# Changing a nanobody against a ferredoxin subunit, round by round

The starting design was a 124-residue nanobody modelled against the non-heme iron oxygenase ferredoxin subunit from the Microgenomates group. All structures and outcomes here were computed, and none was confirmed by experiment.

Target sequence: MGEFVKVGKISEVTNGKMKVFNIGGKQIAIANIDGEYLAFDDACTHAQCSLAGGMLDGHTLTCYCHGAQFDIKTGKVLAPPAPSPISIYKVKVEGEDIFIEI

Starting nanobody: QVQLQESGGGLVQAGGSLRLSCAASGRTDSIRAMGWFRQAPGKEREFVATVLFINDRTVYADFVKGRFTLSRDNAKNMVYLQMNSLKPEDTAVYYCGAYVTWGGNIRLGNYDYWGQGTQVTVSS

Computed backbone of the complex, before any changes:
């Protein structure tokens, strides 16, 4: 297990939205799905488009650039053209603060 | 700017069918998704269906249960909602919407542009 690092506040990621955080040179997206906070690599594995700029339906994320889809709970590719999964990061919320395990 | 115009609403008996159309005009090359919400009197707008233009994937509300089919004609910048097996509870104003920006939950209805709505009335 890595260390949990504070990345921001829950007010920065409202329900149904995503935001990118820069943590140690990594671009990590955090999504809020009905109070569940999920963290994943922001770069689509196909063409490095920002996944935080994509469209969510439940845990299915559609990348805008070429329509690749990922399950943001597991990082799995659900639809082409992405060739590989995205990394998922553990999230904990303490009070108003969001932490991720790097 | 994008302008949206709905058509095809009307009065229909329960069990009947209607086909709603939404024509997009203006800067339509910027549209990333289009769909439908509905609003019955005294209720909040609720999600019906949206199609993503990048891959033509459609998403439907659970209450649709196969009764409605969303399709589009990219050449005409048209989106259609075929509504079959209509029920009195489907009575509402149906609004077409378009996303030109992304970054959120498709079901929450943060469309950037909305049409003026078309009335659908289903009599028992």
């Amino acid at each position: 297990m890595g260390e949990f690092v504070k990345v921001g506040k829950i007010s920065e990621v409202t329900n149904g939205k995503m935001k990118v955080f820069n943590i140690g040179g990594k671009q990590i997206a955090i999504a809020n799905i009905d109070g569940e906070y999920l963290a994943f690599d922001d770069a689509c594995t196909h063409a490095q488009c920002s996944l935080a700029g994509g469209m969510l339906d439940g845990h299915t994320l559609t990348c805008y650039c070429h329509g690749a889809q990922f399950d943001i709970k597991t990082g799995k590719v659900l639809a082409p053209p992405a060739p590989s999964p995205i990394s998922i990061y553990k999230v904990k919320v303490e009070g108003e603060d969001i932490f991720i395990e790097i | 700017q994008v302008q949206l115009q709905e058509s095809g609403g009307g009065l229909v008996q329960a069990g009947g069918s209607l086909r709603l159309s939404c024509a997009a005009s203006g800067r339509t090359d910027s549209i990333r998704a289009m769909g439908w919400f509905r609003q019955a009197p005294g209720k909040e707008r609720e999600f019906v269906a949206t199609v993503l233009f990048i891959n033509d994937r459609t998403v439907y509300a659970d209450f649709v249960k196969g009764r409605f089919t969303l399709s589009r004609d990219n050449a005409k910048n048209m989106v259609y909602l075929q509504m079959n097996s209509l029920k009195p509870e489907d009575t509402a104003v149906y609004y077409c919407g378009a996303y030109v920006t992304w970054g959120g939950n498709i079901r929450l209805g943060n469309y950037d542009y909305w049409g003026q709505g078309t009335q659908v009335t289903v009599s028992s």

Numbering runs sequentially along each chain, without an antibody scheme. The nanobody's third binding loop, CDR3, lay along the target's Gly54 to Asp57, held by backbone hydrogen bonds and a salt bridge. CDR2 covered the target's Tyr64 to Gly67, while CDR1 reached the same Tyr64. Each round changed the template, meaning the best design so far.

## Round 1: threonine in place of Ile106

Ile106 in CDR3 rested against the target's Met55 and Asp57 and paired its backbone with that of target Leu56. I'd call this change a predicted loser for binding. The variant had no reliable pose, but threonine's smaller, polar side chain probably covered the methionine less well.

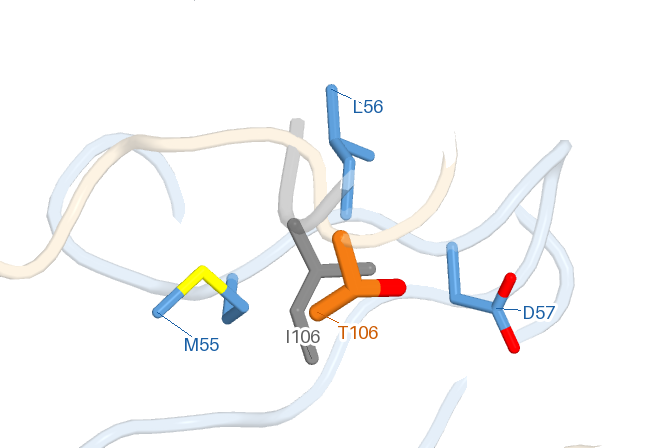
Threonine (orange) in place of Ile106 (gray), with the target's Met55, Leu56 and Asp57 in blue. In every panel, a dashed line is a polar contact in that particular model; the text follows the consensus of the predictions, so the two can differ.

## Round 2: lysine in place of Asn105, tyrosine in place of Arg107

In CDR3, Asn105 made a backbone hydrogen bond with target Gly16, and Arg107 formed the salt bridge with target Asp57. In silico, affinity declined sharply relative to the template. No trustworthy pose emerged. Tyrosine cannot replace arginine's charge, though either change could have been responsible.

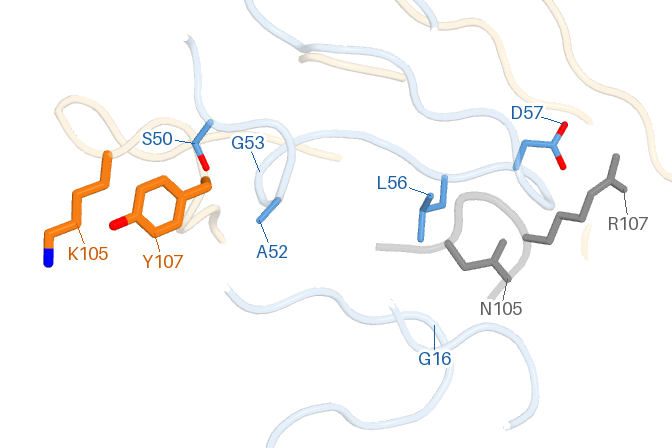
Lys105 and Tyr107 overlaid on the template's pose, near target Gly16 and Asp57.

## Round 3: leucine in place of Gly104

Gly104 in CDR3 hydrogen-bonded to the backbone of target Gly54 and Leu56. Computed scoring placed the variant below the template. Its placement was uncertain, but backbones this close may leave no room for a side chain.

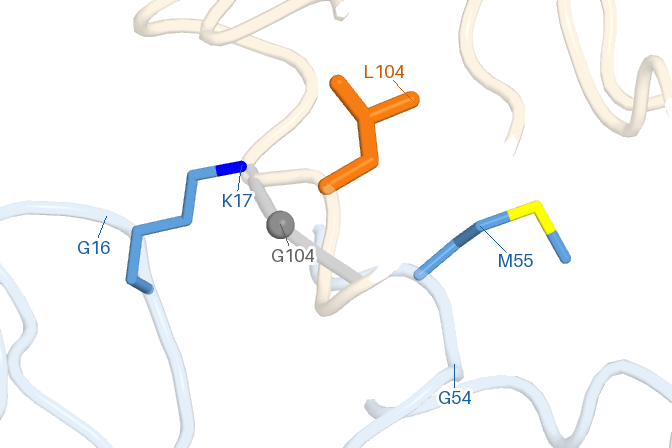
Leucine in place of Gly104, near target Gly16, Lys17, Gly54 and Met55.

## Round 4: histidine in place of Ile54, tyrosine in place of Ile106

Ile54 in CDR2 lay across the target's Tyr64 to Gly67, and Ile106 against its Met55 and Asp57. If you made both changes, predicted binding went down steeply. The complex could not be modelled with confidence. One or both rings may have fitted poorly where a compact aliphatic group had been.

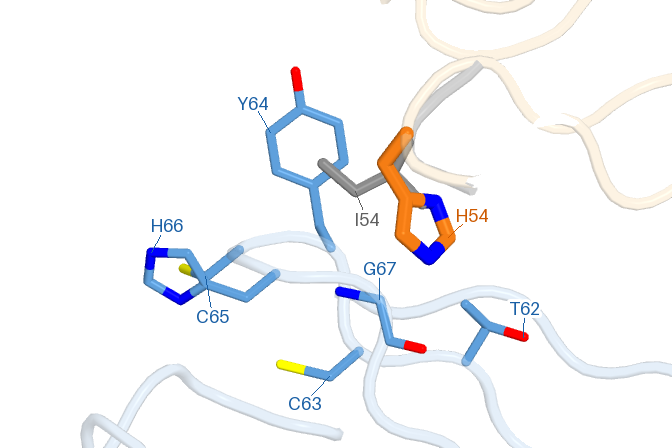
Histidine in place of Ile54, overlaid on the template's pose beside target Thr62 to Gly67.

## Round 5: asparagine in place of Trp102

Trp102 in CDR3 leaned on the target's Gly54 and Tyr64. What happened to predicted binding was that it went up, and this variant became the template.

Asn102 only grazed the target's Lys17, Gly53 and Met55, and binder Val59 lost contact with target Asp57. The contacts alone did not explain the gain. Perhaps the bulky indole had kept neighbouring residues from settling against the target.

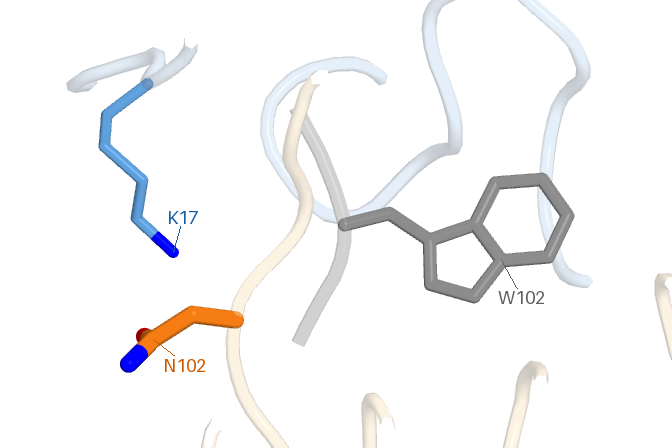
Asparagine in place of Trp102 near target Lys17, with the old binder overlaid on the new pose.

## Round 6: tyrosine in place of Asn105, alanine in place of Ile106

Asn105 sat against target Gly16, and Ile106 against target Met55 and Asp57. I'd call the pair a heavy loser for predicted binding.

Both backbone bonds survived. Tyr105 added contacts with the target's Ile33 and Leu56 to Gly58, and binder Val59 regained target Asp57, but Ala106 no longer reached that aspartate. Lost isoleucine packing may have outweighed the additions, or the tyrosine may itself have been costly.

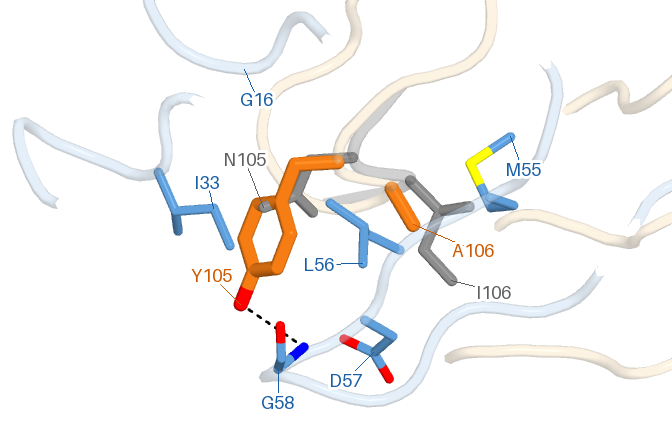
Binder Tyr105 and Ala106 among target Gly16, Ile33 and Met55 to Gly58.

## Round 7: serine in place of Asp29, leucine in place of Tyr99

Asp29 in CDR1 had no lasting target contact, while Tyr99 in CDR3 pressed on target Met55. In silico, affinity improved over the template, and both changes were carried forward.

Ser29 likewise made no stable contact, and Leu99 merely brushed the target's Lys17 and Met55. Less bulk beside the methionine may have eased the fit, although the serine's share could not be separated.

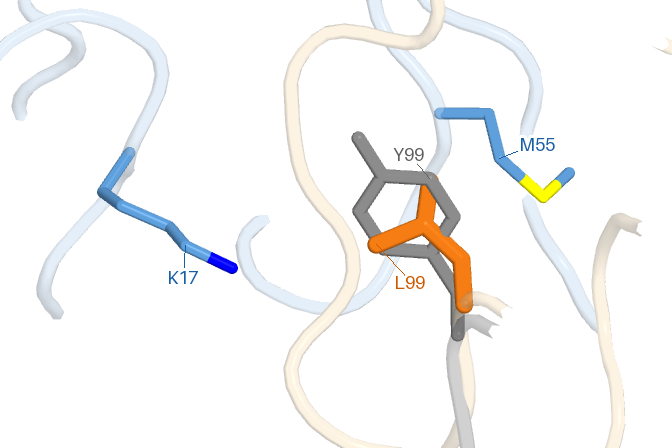
Leucine in place of Tyr99, beside target Lys17 and Met55.

## Round 8: leucine in place of Arg32, lysine in place of Arg107

Arg32 in CDR1 now hydrogen-bonded to the backbone of target Gly53 and lay against target Met55 and Tyr64. Arg107 still paired with target Asp57. Computed scoring put this variant below the template.

Lys107 preserved the salt bridge, whereas Leu32 kept only the methionine contact. That pointed to position 32 as the likelier cause, since leucine lacks arginine's reach and side-chain hydrogen-bond donors.

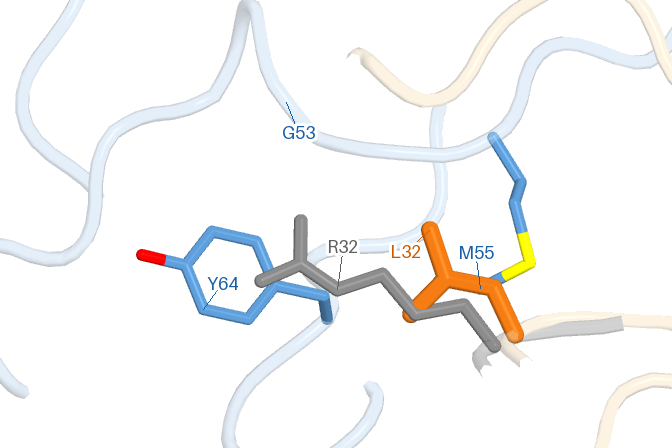
Leucine in place of Arg32, with target Gly53, Met55 and Tyr64.

## Round 9: tyrosine in place of Arg32, aspartate in place of Asn105

Arg32 spanned the target's Gly53, Met55 and Tyr64, and Asn105 met its Gly16. With these changes made, modelled binding fell a long way.

Asp105 retained the asparagine's contacts, but Tyr32 touched only target Met55. Losing the arginine's other interactions probably hurt, and a new negative charge near target Asp57 may have added to the cost.

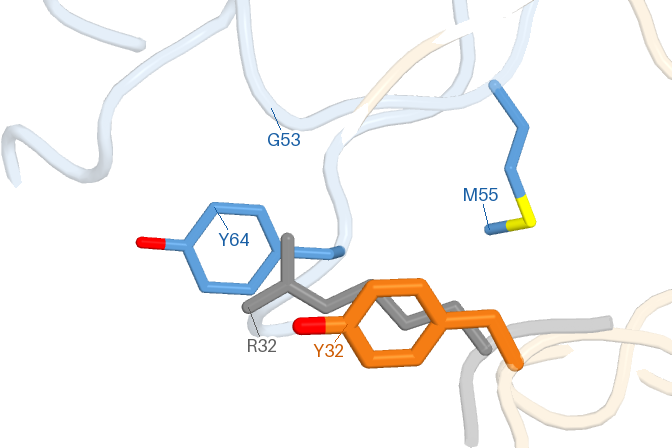
Tyrosine in place of Arg32, with target Gly53, Met55 and Tyr64.

## Round 10: tyrosine in place of Ile106

Ile106, lying against target Met55 and Asp57, was the only residue changed this time. What happened to predicted binding was that it dropped sharply.

Tyr106 kept the backbone bond, added packing against target Leu56 and hydrogen-bonded to target Asp57, while binder Leu52 lost touch with target Thr62. The ring may have wedged CDR2 away, which would show how a residue can gain contacts at the expense of the wider interface.

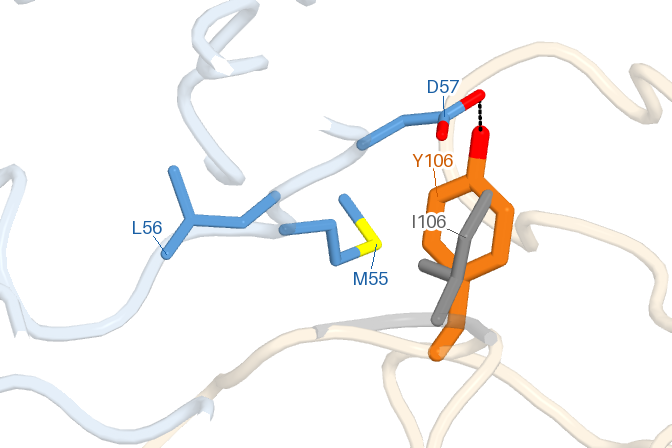
Tyrosine in place of Ile106, against target Met55, Leu56 and Asp57.

## Round 11: isoleucine in place of Leu52, phenylalanine in place of Tyr111, glutamate in place of Asp112

Leu52 in CDR2 touched target Met55 and Thr62. In CDR3, Tyr111 had no persistent target contact and Asp112 skimmed target Lys17. I'd call this set a predicted winner for binding, and it became the template.

Ile52 kept only the methionine contact, Phe111 stayed off the interface, and Glu112 still just skimmed the lysine. The contacts offered no clear explanation, and no single change could be credited.

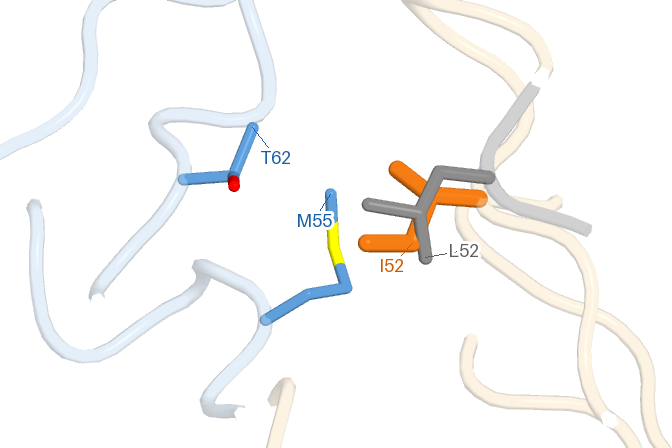
Isoleucine in place of Leu52, with target Met55 and Thr62.

## Round 12: threonine in place of Ile54, leucine in place of Gly103, tryptophan in place of Leu108

Ile54 covered the target's Cys65 to Gly67. In CDR3, the Gly103 backbone hydrogen-bonded to target Lys17, and Leu108 rested on target Asn15. In silico, affinity fell far below the template's. No dependable pose was found, so reduced hydrophobic cover in CDR2 and crowding in CDR3 were only possibilities.

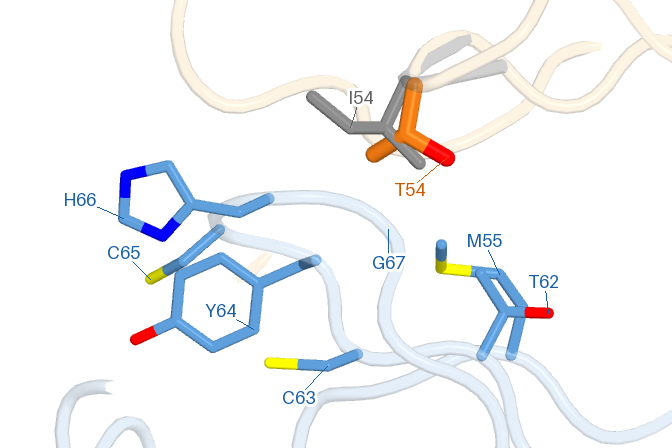
Threonine in place of Ile54, overlaid on the template's pose near target Cys65, His66 and Gly67.

## Round 13: glutamate in place of Arg32, histidine in place of Asn105, arginine in place of Asn110

Arg32 held the target's Gly53, Met55 and Tyr64, and Asn105 its Gly16. Asn110 in CDR3 hydrogen-bonded to target Asn15 and Lys17. Computed scoring placed the variant well below the template.

Its pose was unresolved. Glutamate cannot donate arginine's hydrogen bond, and Arg110 would bring positive charge toward the target's lysine, so either could have contributed.

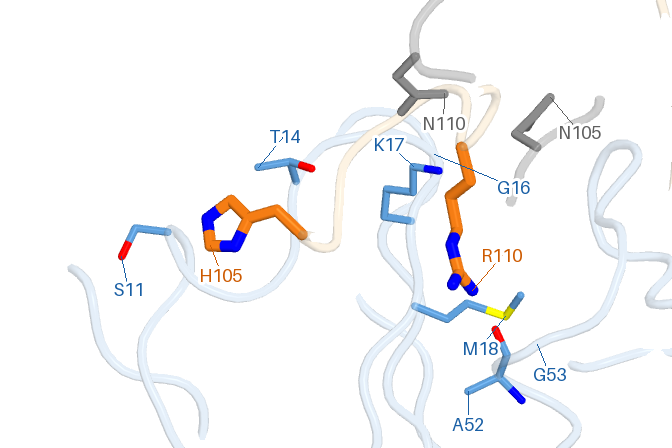
His105 and Arg110 overlaid on the template's pose, near target Gly16, Lys17 and Met18.

## Round 14: methionine in place of Ala33, leucine in place of Ile54, glutamine in place of Arg57

Ala33 in CDR1 scarcely reached target Met55, and Ile54 covered target Cys65 to Gly67. The binder's Arg57, in CDR2, by now formed a salt bridge with the target's Asp57. If you made all three changes, predicted binding went down greatly.

Met33 packed against target Met55, Leu54 added target Tyr64, and Gln57 traded the salt bridge for a hydrogen bond to target Gln69. Binder Arg32 lost its methionine contact, while binder Gly103 and Asn110 lost hydrogen bonds. The missing charge and crowding around Met55 were both plausible causes.

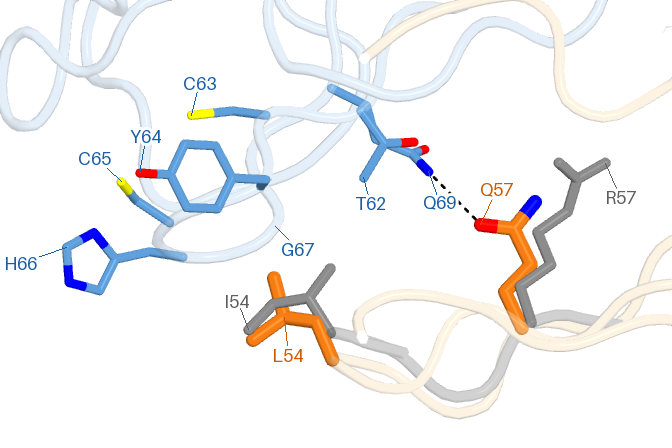
Binder Leu54 and Gln57, with target Thr62 to Gly67 and Gln69.

## Round 15: proline in place of Asn102

Asn102 made only glancing contact with target Ala52 and Gly53. What happened to modelled binding was that it fell steeply.

Pro102 settled against target Gly53, but the backbones of binder Gly103 and Asn110 lost their hydrogen bonds to target Lys17. Proline restricts backbone angles and probably bent the loop out of its favored shape.

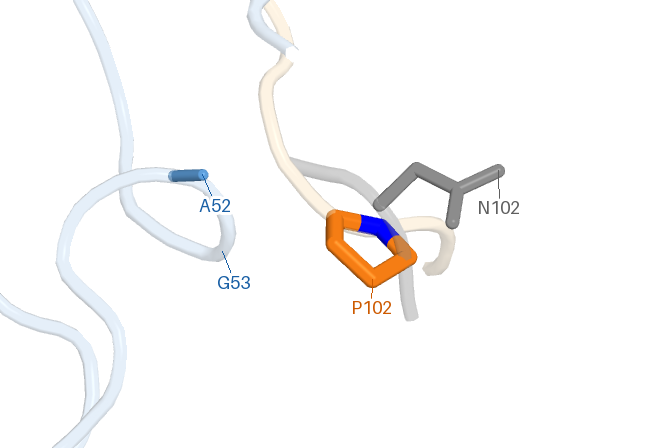
Proline in place of Asn102, beside target Ala52 and Gly53.

## Round 16: glutamine in place of Arg57, tyrosine in place of Leu99, aspartate in place of Asn110

Arg57 paired with target Asp57, Leu99 brushed target Lys17 and Met55, and Asn110 bonded to target Asn15 and Lys17. I'd call this combination a loser for predicted binding, by a wide margin.

No convincing pose resulted. The changes removed a positive charge, restored bulk and took away a hydrogen-bond donor, any of which might have mattered.

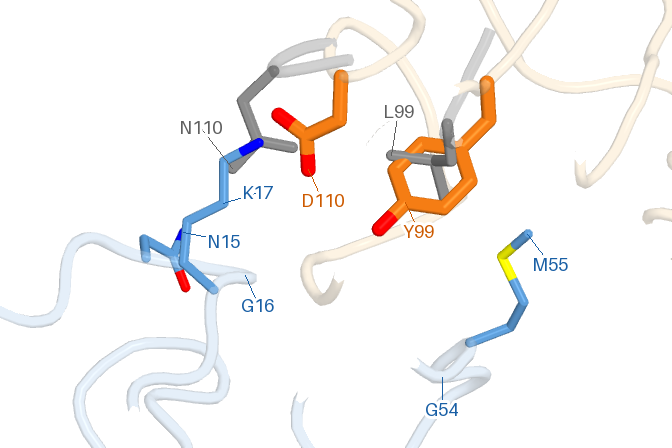
Binder Tyr99 and Asp110, with target Asn15, Lys17 and Met55.

## Round 17: serine in place of Asn102, tyrosine in place of Asn105

Asn102 lightly touched target Ala52 and Gly53, and Asn105 lay on target Gly16. In silico, affinity declined relative to the template.

Ser102 hydrogen-bonded to target Lys17, and Tyr105 again reached the target's Ile33 and Leu56 to Gly58. These gains did not explain the decline, though together with round 6 they suggested that a ring at 105 was no advantage.

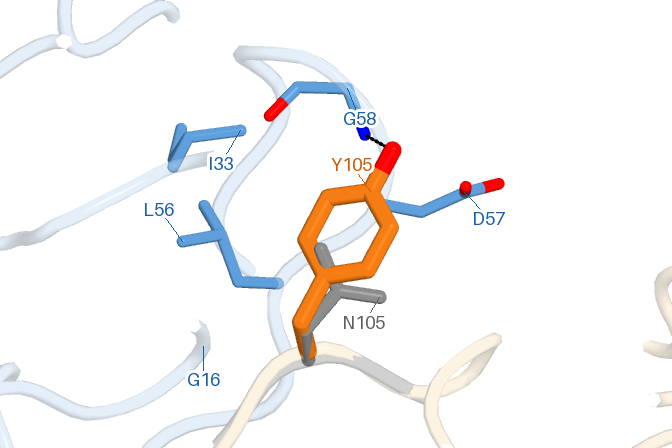
Tyrosine in place of Asn105, among target Gly16, Ile33 and Leu56 to Gly58.

## Round 18: phenylalanine in place of Arg32, tyrosine in place of Asn110

Arg32 bonded to target Gly53 while lying on target Met55 and Tyr64, and Asn110 bonded to target Asn15 and Lys17. Computed scoring left the variant far below the template.

Phe32 kept the packing but not the Gly53 bond, and Tyr110 kept the Asn15 bond but not the one to Lys17. New backbone bonds from binder Asn102 and Gly103 apparently did not make up for those losses.

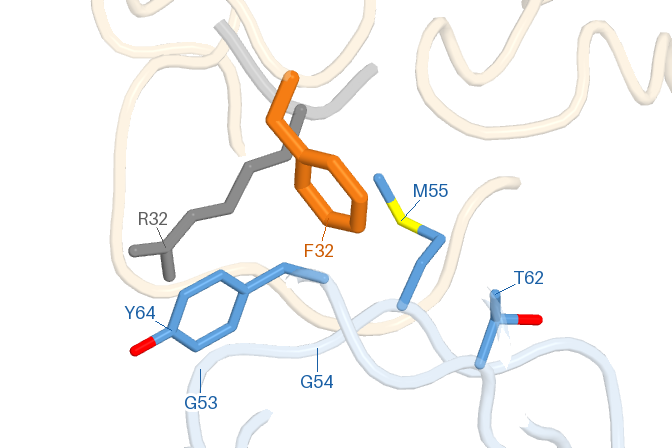
Phenylalanine in place of Arg32, with target Gly53, Gly54, Met55 and Tyr64.

## The resulting design

The best design came from round 11 and was predicted to bind far better than the start. It carried serine in place of Asp29, isoleucine in place of Leu52, leucine in place of Tyr99, asparagine in place of Trp102, phenylalanine in place of Tyr111 and glutamate in place of Asp112.

Final nanobody: QVQLQESGGGLVQAGGSLRLSCAASGRTSSIRAMGWFRQAPGKEREFVATVIFINDRTVYADFVKGRFTLSRDNAKNMVYLQMNSLKPEDTAVYYCGALVTNGGNIRLGNFEYWGQGTQVTVSS

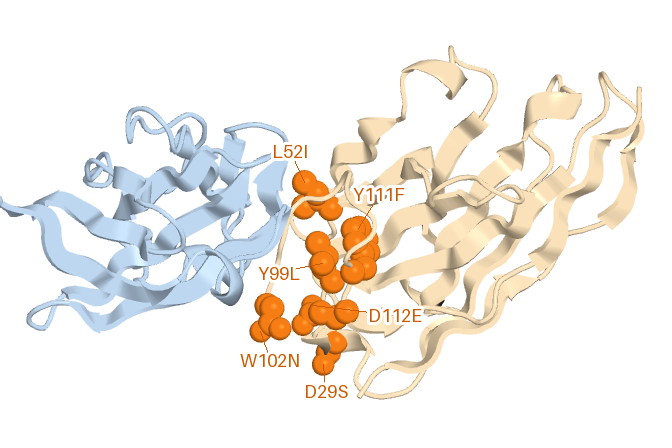
The final complex, with the target pale blue, the binder pale orange and the changed side chains as orange spheres.

## What this target wants from a binder

The predictions favored a CDR3 whose backbone at positions 104 to 106 paired with the target's Gly16, Gly54 and Leu56. Single changes supported glycine at 104, the medium-sized hydrophobic isoleucine at 106, and a small polar asparagine at 102 over tryptophan or proline.

Evidence elsewhere came from combined changes and was less certain. The favored binder used Arg32 for both packing and a hydrogen bond to target Gly53, with positive charges at 57 and 107 facing target Asp57. It placed aliphatic side chains at 52 and 99 beside target Met55, and at 54 over target Cys65 to Gly67. Compact, neutral asparagines at 105 and 110 met the target's Asn15 to Lys17.

The predictions disfavored variants with aromatic rings at binder positions 32, 105, 106 or 110, and those that broke the backbone bonds to target Lys17. Extra contacts were a poor guide: several variants gained them and fared worse, while the only isolated improvement came from removing bulk.